The target is a polymerase nucleotidyl transferase domain-containing protein from unclassified Chloroflexota.

Target sequence: MGEKGIRIRDIEHLKELLCGSPVAIKTAFLFGSRARGDYLEESDWDIMIISPEFANISFPDRATIFLRKIPLRRVELLCYTEKEFEERIGEIGIVAEATKGKRLV

Starting minibinder: SRRAMLQVFHRYARRIGRAFPVGEEIFRFTLEETGSVDEALARARAYVLGRHPELRDVFDRLEREIRAVQ

This is the structural model for those sequences.
């Protein structure tokens, strides 16, 4: 704590931040404890972001690139291209679980 | 099998949250890229424990379960 960055106050604030994003966002989901309502004060915001801008970027680097443009604090980001999202939505895994959360975009 | 390993990892991601969902996807992408369970576990471990070193025992159990269905 003490790092620069935007602390998310609530889901509506998060939606506003994503709406103003310089990164093109096709769709986004909130999942995990913040979506379920059983979070702790220190819990991260689990966010899935689908964007064409992640094409040709290695999966582990995508969150860092996104956060340089929108410096959100206390987040865990899963960043996919549309193609990757569609490939995974039909199998058991975190993508299918995230779509059961709350849509942000 | 690949499916069984991913199901094990997903159970931890769903139950624990925190860094495990990203760890699951690092495991998935690395396994697809390299075909190496060892490399996939190592990269996922580095990510998860880099953020939550207190979860070392939990990750060790996950690794044992994944290797048991490998």
């Amino acid at each position: 704590m003490g790092e620069k960055g935007i602390r998310i106050r609530d889901i509506e604030h998060l939606k506003e931040l994503l709406c103003g994003s310089p990164v093109a966002i096709k769709t986004a989901f909130l999942f995990g404890s913040r979506a379920r309502g059983d979070y702790l004060e220190e819990s991260d915001w689990d966010i899935m972001i689908i964007s064409p801008e992640f094409a040709n970027i290695s999966f582990p680097d995508r969150a860092t690139i996104f956060l340089r443009k929108i410096p959100l604090r206390r987040v865990e980001l899963l960043c996919y291209t549309e193609k990757e999202f569609e490939e995974r939505i039909g199998e058991i895994g975190i993508v299918a679980e995230a779509t059961k959360g709350k849509r942000l975009v | 099998s690949r499916r069984a390993m991913l199901q094990v990892f997903h159970r931890y991601a769903r139950r624990i949250g925190r860094a495990f969902p990203v760890g699951e996807e690092i495991f998935r992408f690395t396994l697809e890229e390299t075909g190496s369970v060892d490399e996939a576990l190592a990269r996922a471990r580095a990510y998860v424990l880099g953020r939550h070193p207190e979860l070392r025992d939990v990750f060790d159990r996950l690794e044992r379960e994944i290797r048991a269905v490998q």

The structures and binding effects below may be plausible, but they are all computed predictions, not measurements.

Trial 1 is A19G, in a binder loop where the alanine only grazes target E76. When it is modeled, the complex is greatly stabilized, and this becomes the running best. The G19 backbone hydrogen-bonds to E76, while binder R51 gains a salt bridge with target D44 and a hydrogen bond to the target's V75 backbone. Glycine's flexibility probably lets the loop settle against this strand.

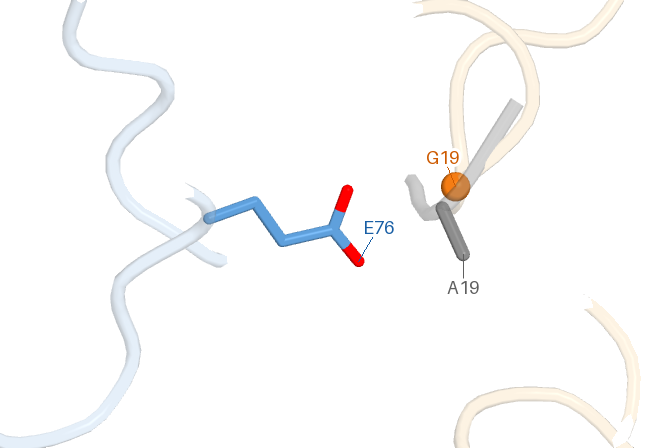
A19G near target E76, with the old side chain in gray, the new one in orange and target residues in blue. Dashes in these pictures mark polar contacts in a single prediction; the text counts only contacts that most of the models share.

Trial 2 is R28Y in helix 2, where the arginine salt-bridges target E91 but lies against the like-charged target R88. With it, the binder is predicted to bind about as tightly, so the running best stays. The tyrosine touches both residues and hydrogen-bonds to E91, but binder E32 also loses its salt bridge with R88. Relieved repulsion may roughly cancel the lost charge pairs.

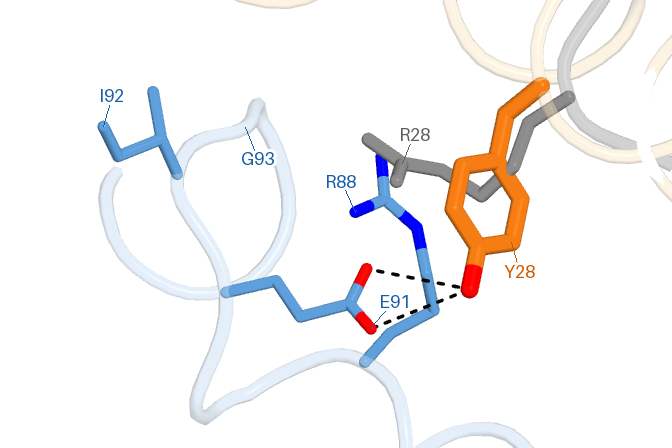
R28Y with target R88, E91, I92 and G93.

Trial 3 combines G19K, at the loop's hydrogen bond to target E76, with E24I, where the glutamate rests on target I94. This variant is a much weaker predicted binder. Neither new residue holds a contact, and binder R14 loses its salt bridge with target E97. Losing glycine may unsettle the loop, though E24I could share the blame.

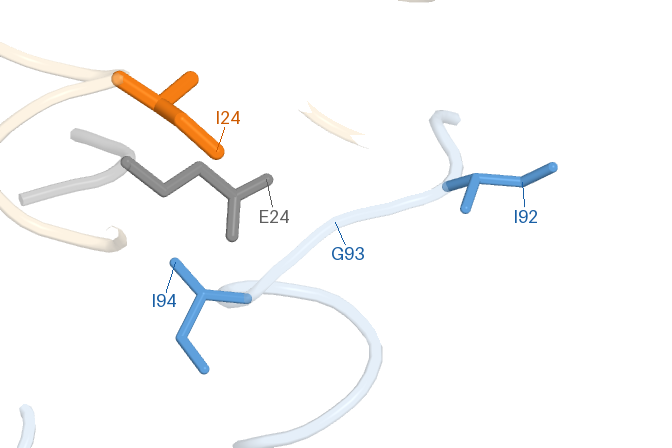
E24I with target I92, G93 and I94.

Trial 4 makes Q7I, V22F, R28Y and H52Y. On the target, the glutamine skims I92, the valine touches E76 and L78, the arginine sits by R88 and E91, and the histidine hydrogen-bonds to E76. Together they produce a predicted gain in binding, and all four are carried forward. Binder I7 now leans on target I92, Y28 repeats its earlier contacts, and Y52 hydrogen-bonds to target D44. Binder F22 extends its reach to target F59, P60 and L77. Fuller coverage of that hydrophobic patch is a likely contributor, but the credit can't be divided.

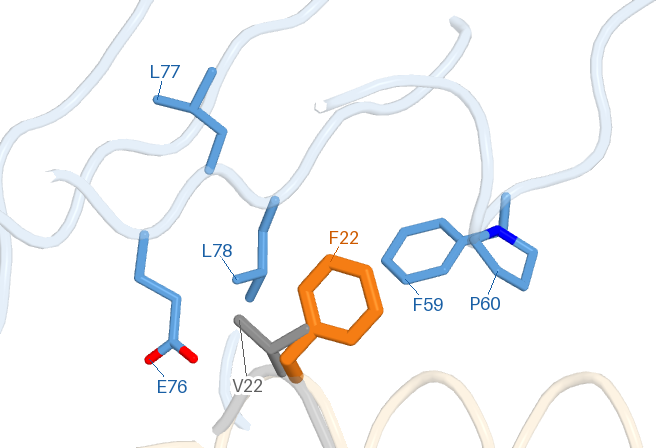
V22F with target F59, P60, E76, L77 and L78.

Trial 5 tries R2H, P21H, E25M and Y52N. The arginine brushes target E91, the proline lies on target F31 and I94, and the tyrosine bonds to target D44. The glutamate hydrogen-bonds to target Y80 and salt-bridges target R88. In the model, the complex is destabilized. Binder H21 finds a hydrogen bond to target D46, but H2 and N52 hold nothing, and M25 makes neither of the glutamate's polar bonds. The one new bond apparently can't cover those losses.

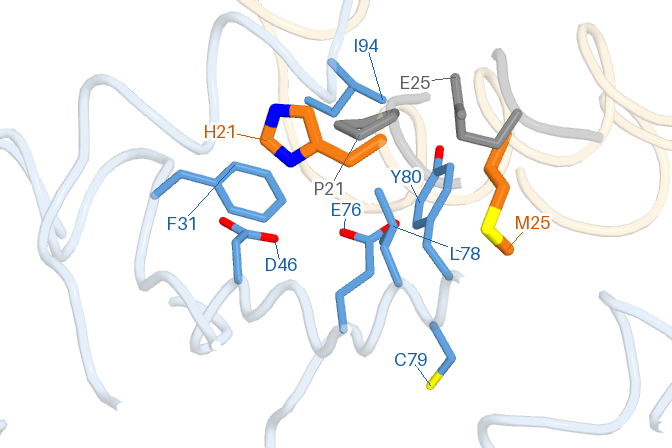
E25M and P21H with target F31, D46, L78, Y80 and I94.

Trial 6 pairs A13V, at a helix 1 position with no lasting contact, with F29I, whose ring touches target F59, Y80, E84 and R88. The binder is expected to bind more tightly, and both mutations join the running best. Binder V13 only just reaches target I94, and I29 keeps F59 alone. However, binder L6, P21 and E25 now pack against target I92, L78 and R88, respectively. Trimming the ring may let the helices seat better, although the valine could also contribute.

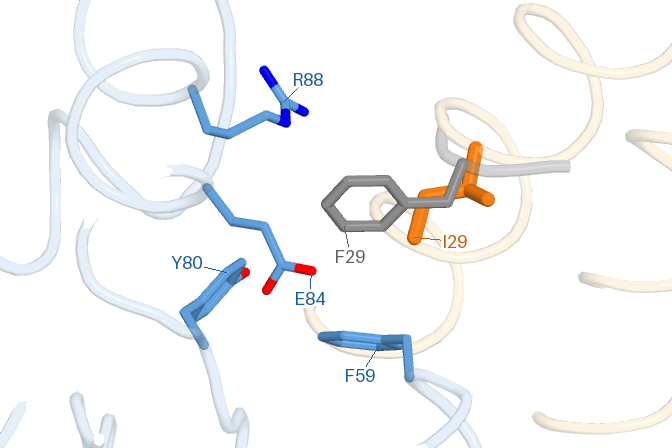
F29I with target F59, Y80, E84 and R88.

Trial 7 makes R3I, F22L, Y47L and Y52L. The arginine lies along target I92, the phenylalanine covers target F59, P60 and L78, and the tyrosines hydrogen-bond to target E76 and D44, respectively. The result is a far weaker binder by prediction. Binder L22 misses F59 and P60, and the other three new residues lose touch with the target. Leucine has no hydroxyl to offer those acids, which probably adds to the cost of poorer packing.

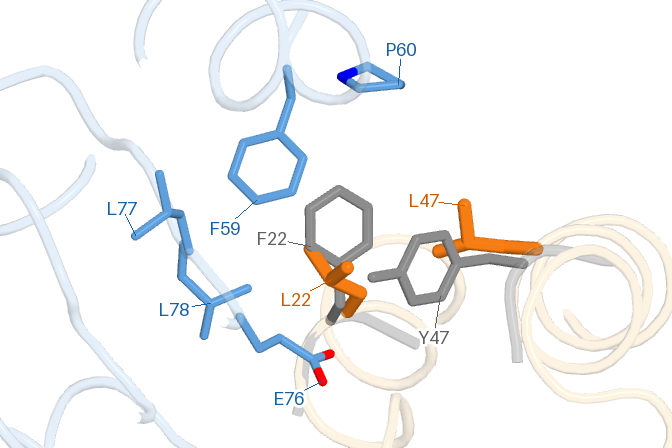
F22L and Y47L with target F59, P60, E76, L77 and L78.

Trial 8 introduces R3L and I7V, both at contacts with target I92, along with P21I and Y28D. The proline sits against target F31, L78 and I94, and the tyrosine against target R88 and E91. The set produces a large computed loss in binding. The binder can't be placed reliably, so there are no contacts to explain why.

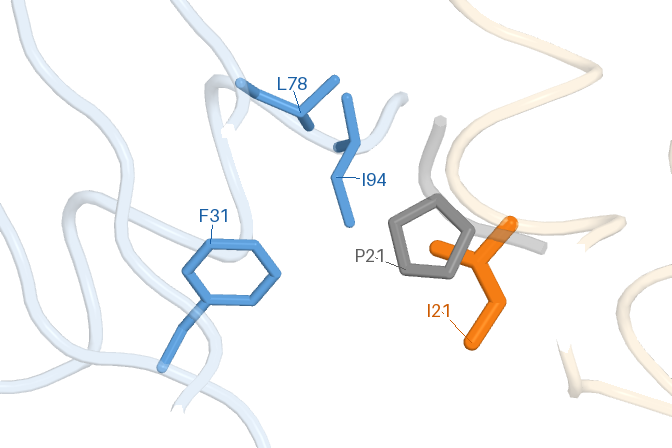
P21I with target F31, L78 and I94.

Trial 9 restores two starting residues with I7Q and I29F, where the isoleucines touch target I92 and F59, respectively. It adds E33K and L49E, both away from steady contact. Modeling gives a less stable complex. Binder Q7 still reaches I92 and F29 regains its broad footprint, but binder P21 leaves target L78 and binder I26 leaves target F59 and P60. This fits the idea that bulk at 29 displaces neighboring contacts, without isolating it.

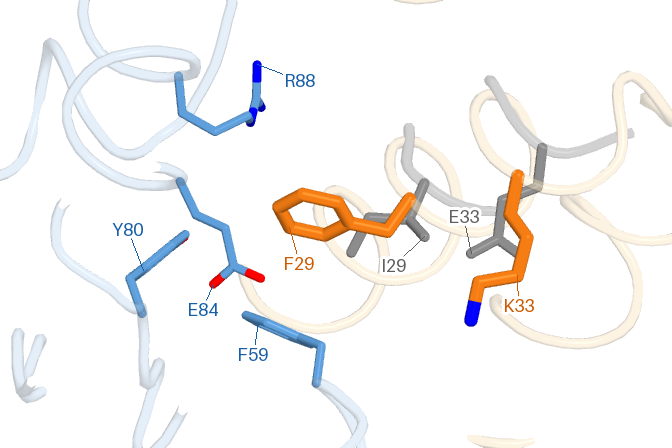
I29F and E33K with target F59, Y80, E84 and R88.

Trial 10 is F22N alone, replacing the ring that covers target F59, P60 and L78. With it, the binder is predicted to bind less tightly. The asparagine hydrogen-bonds to target E76 and the L77 backbone, but gives up F59 and P60, and binder G19 loses its bond to E76. Here, new hydrogen bonds seem a poor exchange for hydrophobic coverage.

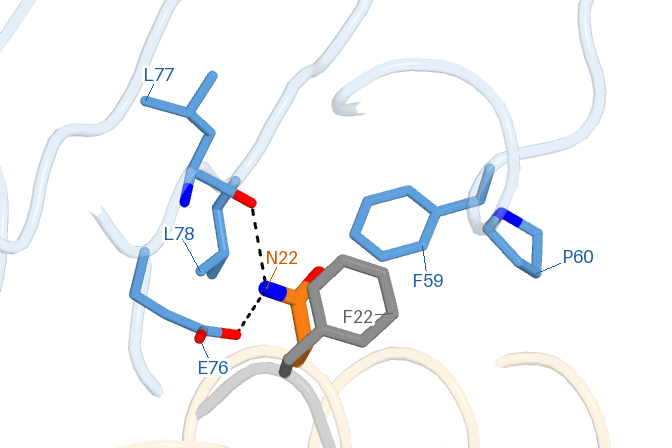
F22N with target F59, P60, E76, L77 and L78.

Trial 11 is R14K, at helix 1's salt bridge with target E97. The variant is an about equally effective predicted binder, and the running best is unchanged. The lysine hardly reaches E97, suggesting that this bridge adds little, at least while a positive charge remains nearby.

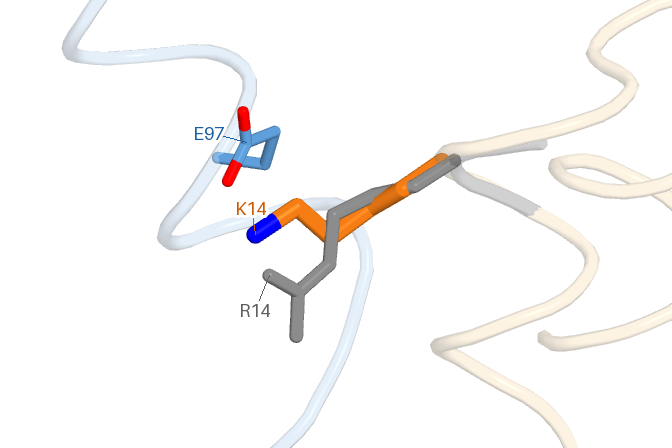
R14K with target E97.

Trial 12 makes R3K and I7L, both beside target I92, plus E24G and R51E. The glutamate touches target G93 and hydrogen-bonds to the I94 backbone, while R51 bonds to target D44 and the V75 backbone. These produce a predicted loss in binding. Binder K3 and L7 keep I92, but G24 and E51 make no lasting contacts. The missing polar bonds are the likeliest cause, and an acid at 51 is a poor match for D44.

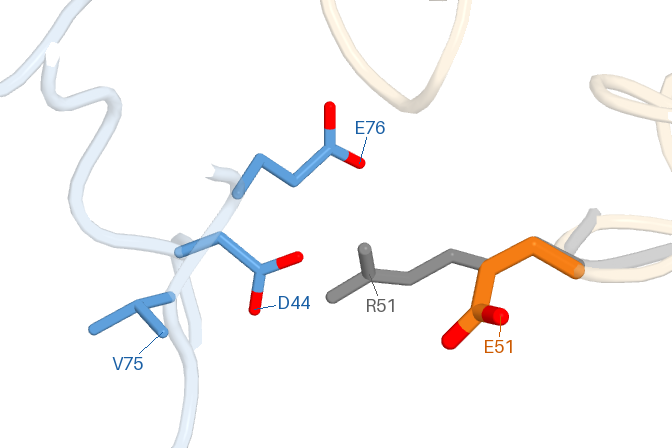
R51E with target D44, V75 and E76.

Trial 13 combines H10R, where the histidine nestles against target I92, G93, I94 and E97, with Y52R, at the hydrogen bond to target D44. The modeled complex is strongly destabilized. Binder R10 loses I92, R52 holds nothing, and binder R51 loses its bond to target V75. Neither new arginine forms a salt bridge despite the nearby acids, so fit may matter more than added charge.

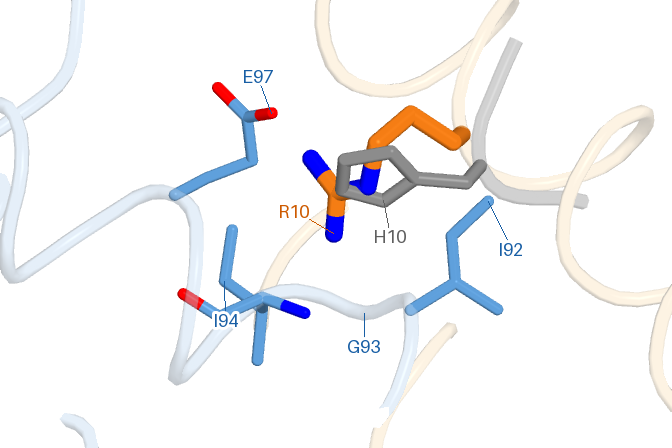
H10R with target I92, G93, I94 and E97.

Trial 14 is P21A with E25D. The proline contacts target F31, L78 and I94, and the glutamate lies across target F59 and I94 while bonding to Y80 and R88. The binder is expected to bind much less tightly. No dependable placement emerges, so I can only guess that the shorter side chains fall short of their partners.

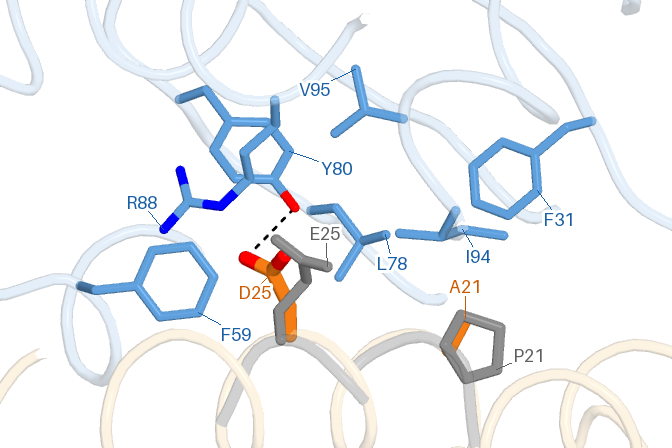
E25D and P21A with target F31, F59, L78, Y80, R88 and I94.

Trial 15 makes R2K, L6F, F22M and E25Q. On the target, the arginine salt-bridges E91, the leucine touches I92, the phenylalanine covers F59, P60 and L78, and the glutamate bonds to Y80 and R88. This is a much weaker binder in the prediction. Binder K2 loses E91, F6 only grazes I92, and M22 misses P60. Binder Q25 keeps the Y80 hydrogen bond but, being neutral, cannot salt-bridge R88. These losses probably add up.

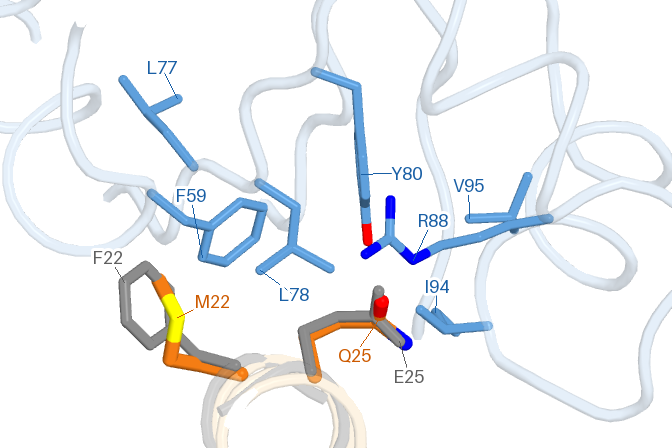
E25Q and F22M with target F59, L78, Y80, R88 and I94.

Trial 16 pairs R3K, beside target I92, with F22L, on the target's F59, P60 and L78 patch. The pair produces a large predicted loss in binding. Binder K3 scarcely meets I92, L22 misses P60, and binder I26 comes away from both F59 and P60. Every replacement of F22 has lost P60, which points toward the ring, though R3K may contribute.

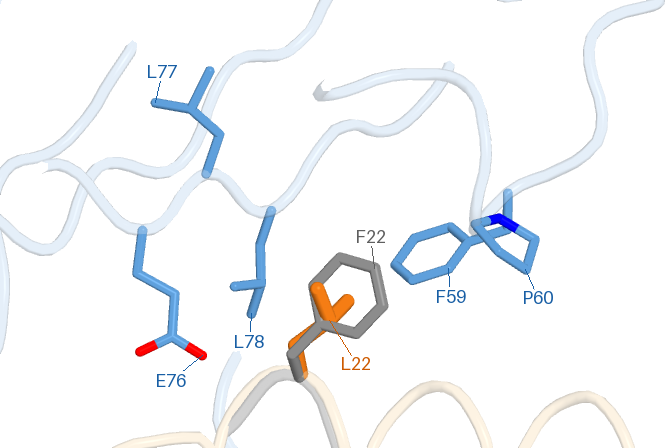
F22L with target F59, P60, E76, L77 and L78.

The overall best is the design from trial 6, carrying Q7I, A13V, A19G, V22F, R28Y, F29I and H52Y. It has a confidently modeled interface and is predicted to bind far better than the start.

Final sequence: SRRAMLIVFHRYVRRIGRGFPFGEEIFYITLEETGSVDEALARARAYVLGRYPELRDVFDRLEREIRAVQ

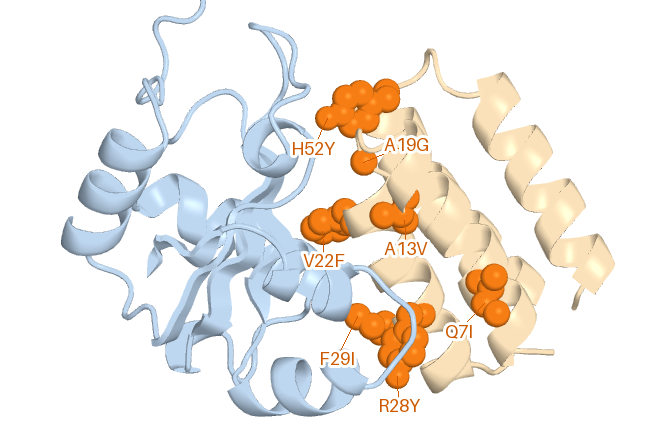
The whole final complex, with the target in pale blue, the binder in pale orange and side chains that differ from the start as orange spheres.

For this target, the predictions favor a hydrophobic center on binder helix 2, with P21 against target F31, L78 and I94, an aromatic ring at 22 over target F59, P60 and L78, and isoleucines at 26 and 29 beside F59. Within that center, a full-length glutamate at 25 reaches both target Y80 and R88. Binder R3, L6, I7 and H10 surround target I92.

On the other flank, the predictions favor glycine at 19 for a backbone bond to target E76, with binder Y47, R51 and Y52 donating bonds to target E76, V75 and D44. Positions 14 and 28 look more tolerant.

The things to avoid are smaller or polar replacements for F22, shortening or neutralizing E25, renewed bulk at 19 or 29, and removing the donors that face D44 and E76. Only the preferences for glycine over alanine at 19 and phenylalanine over asparagine at 22 rest on single mutations. The others are inferred from combined changes and modeled contacts.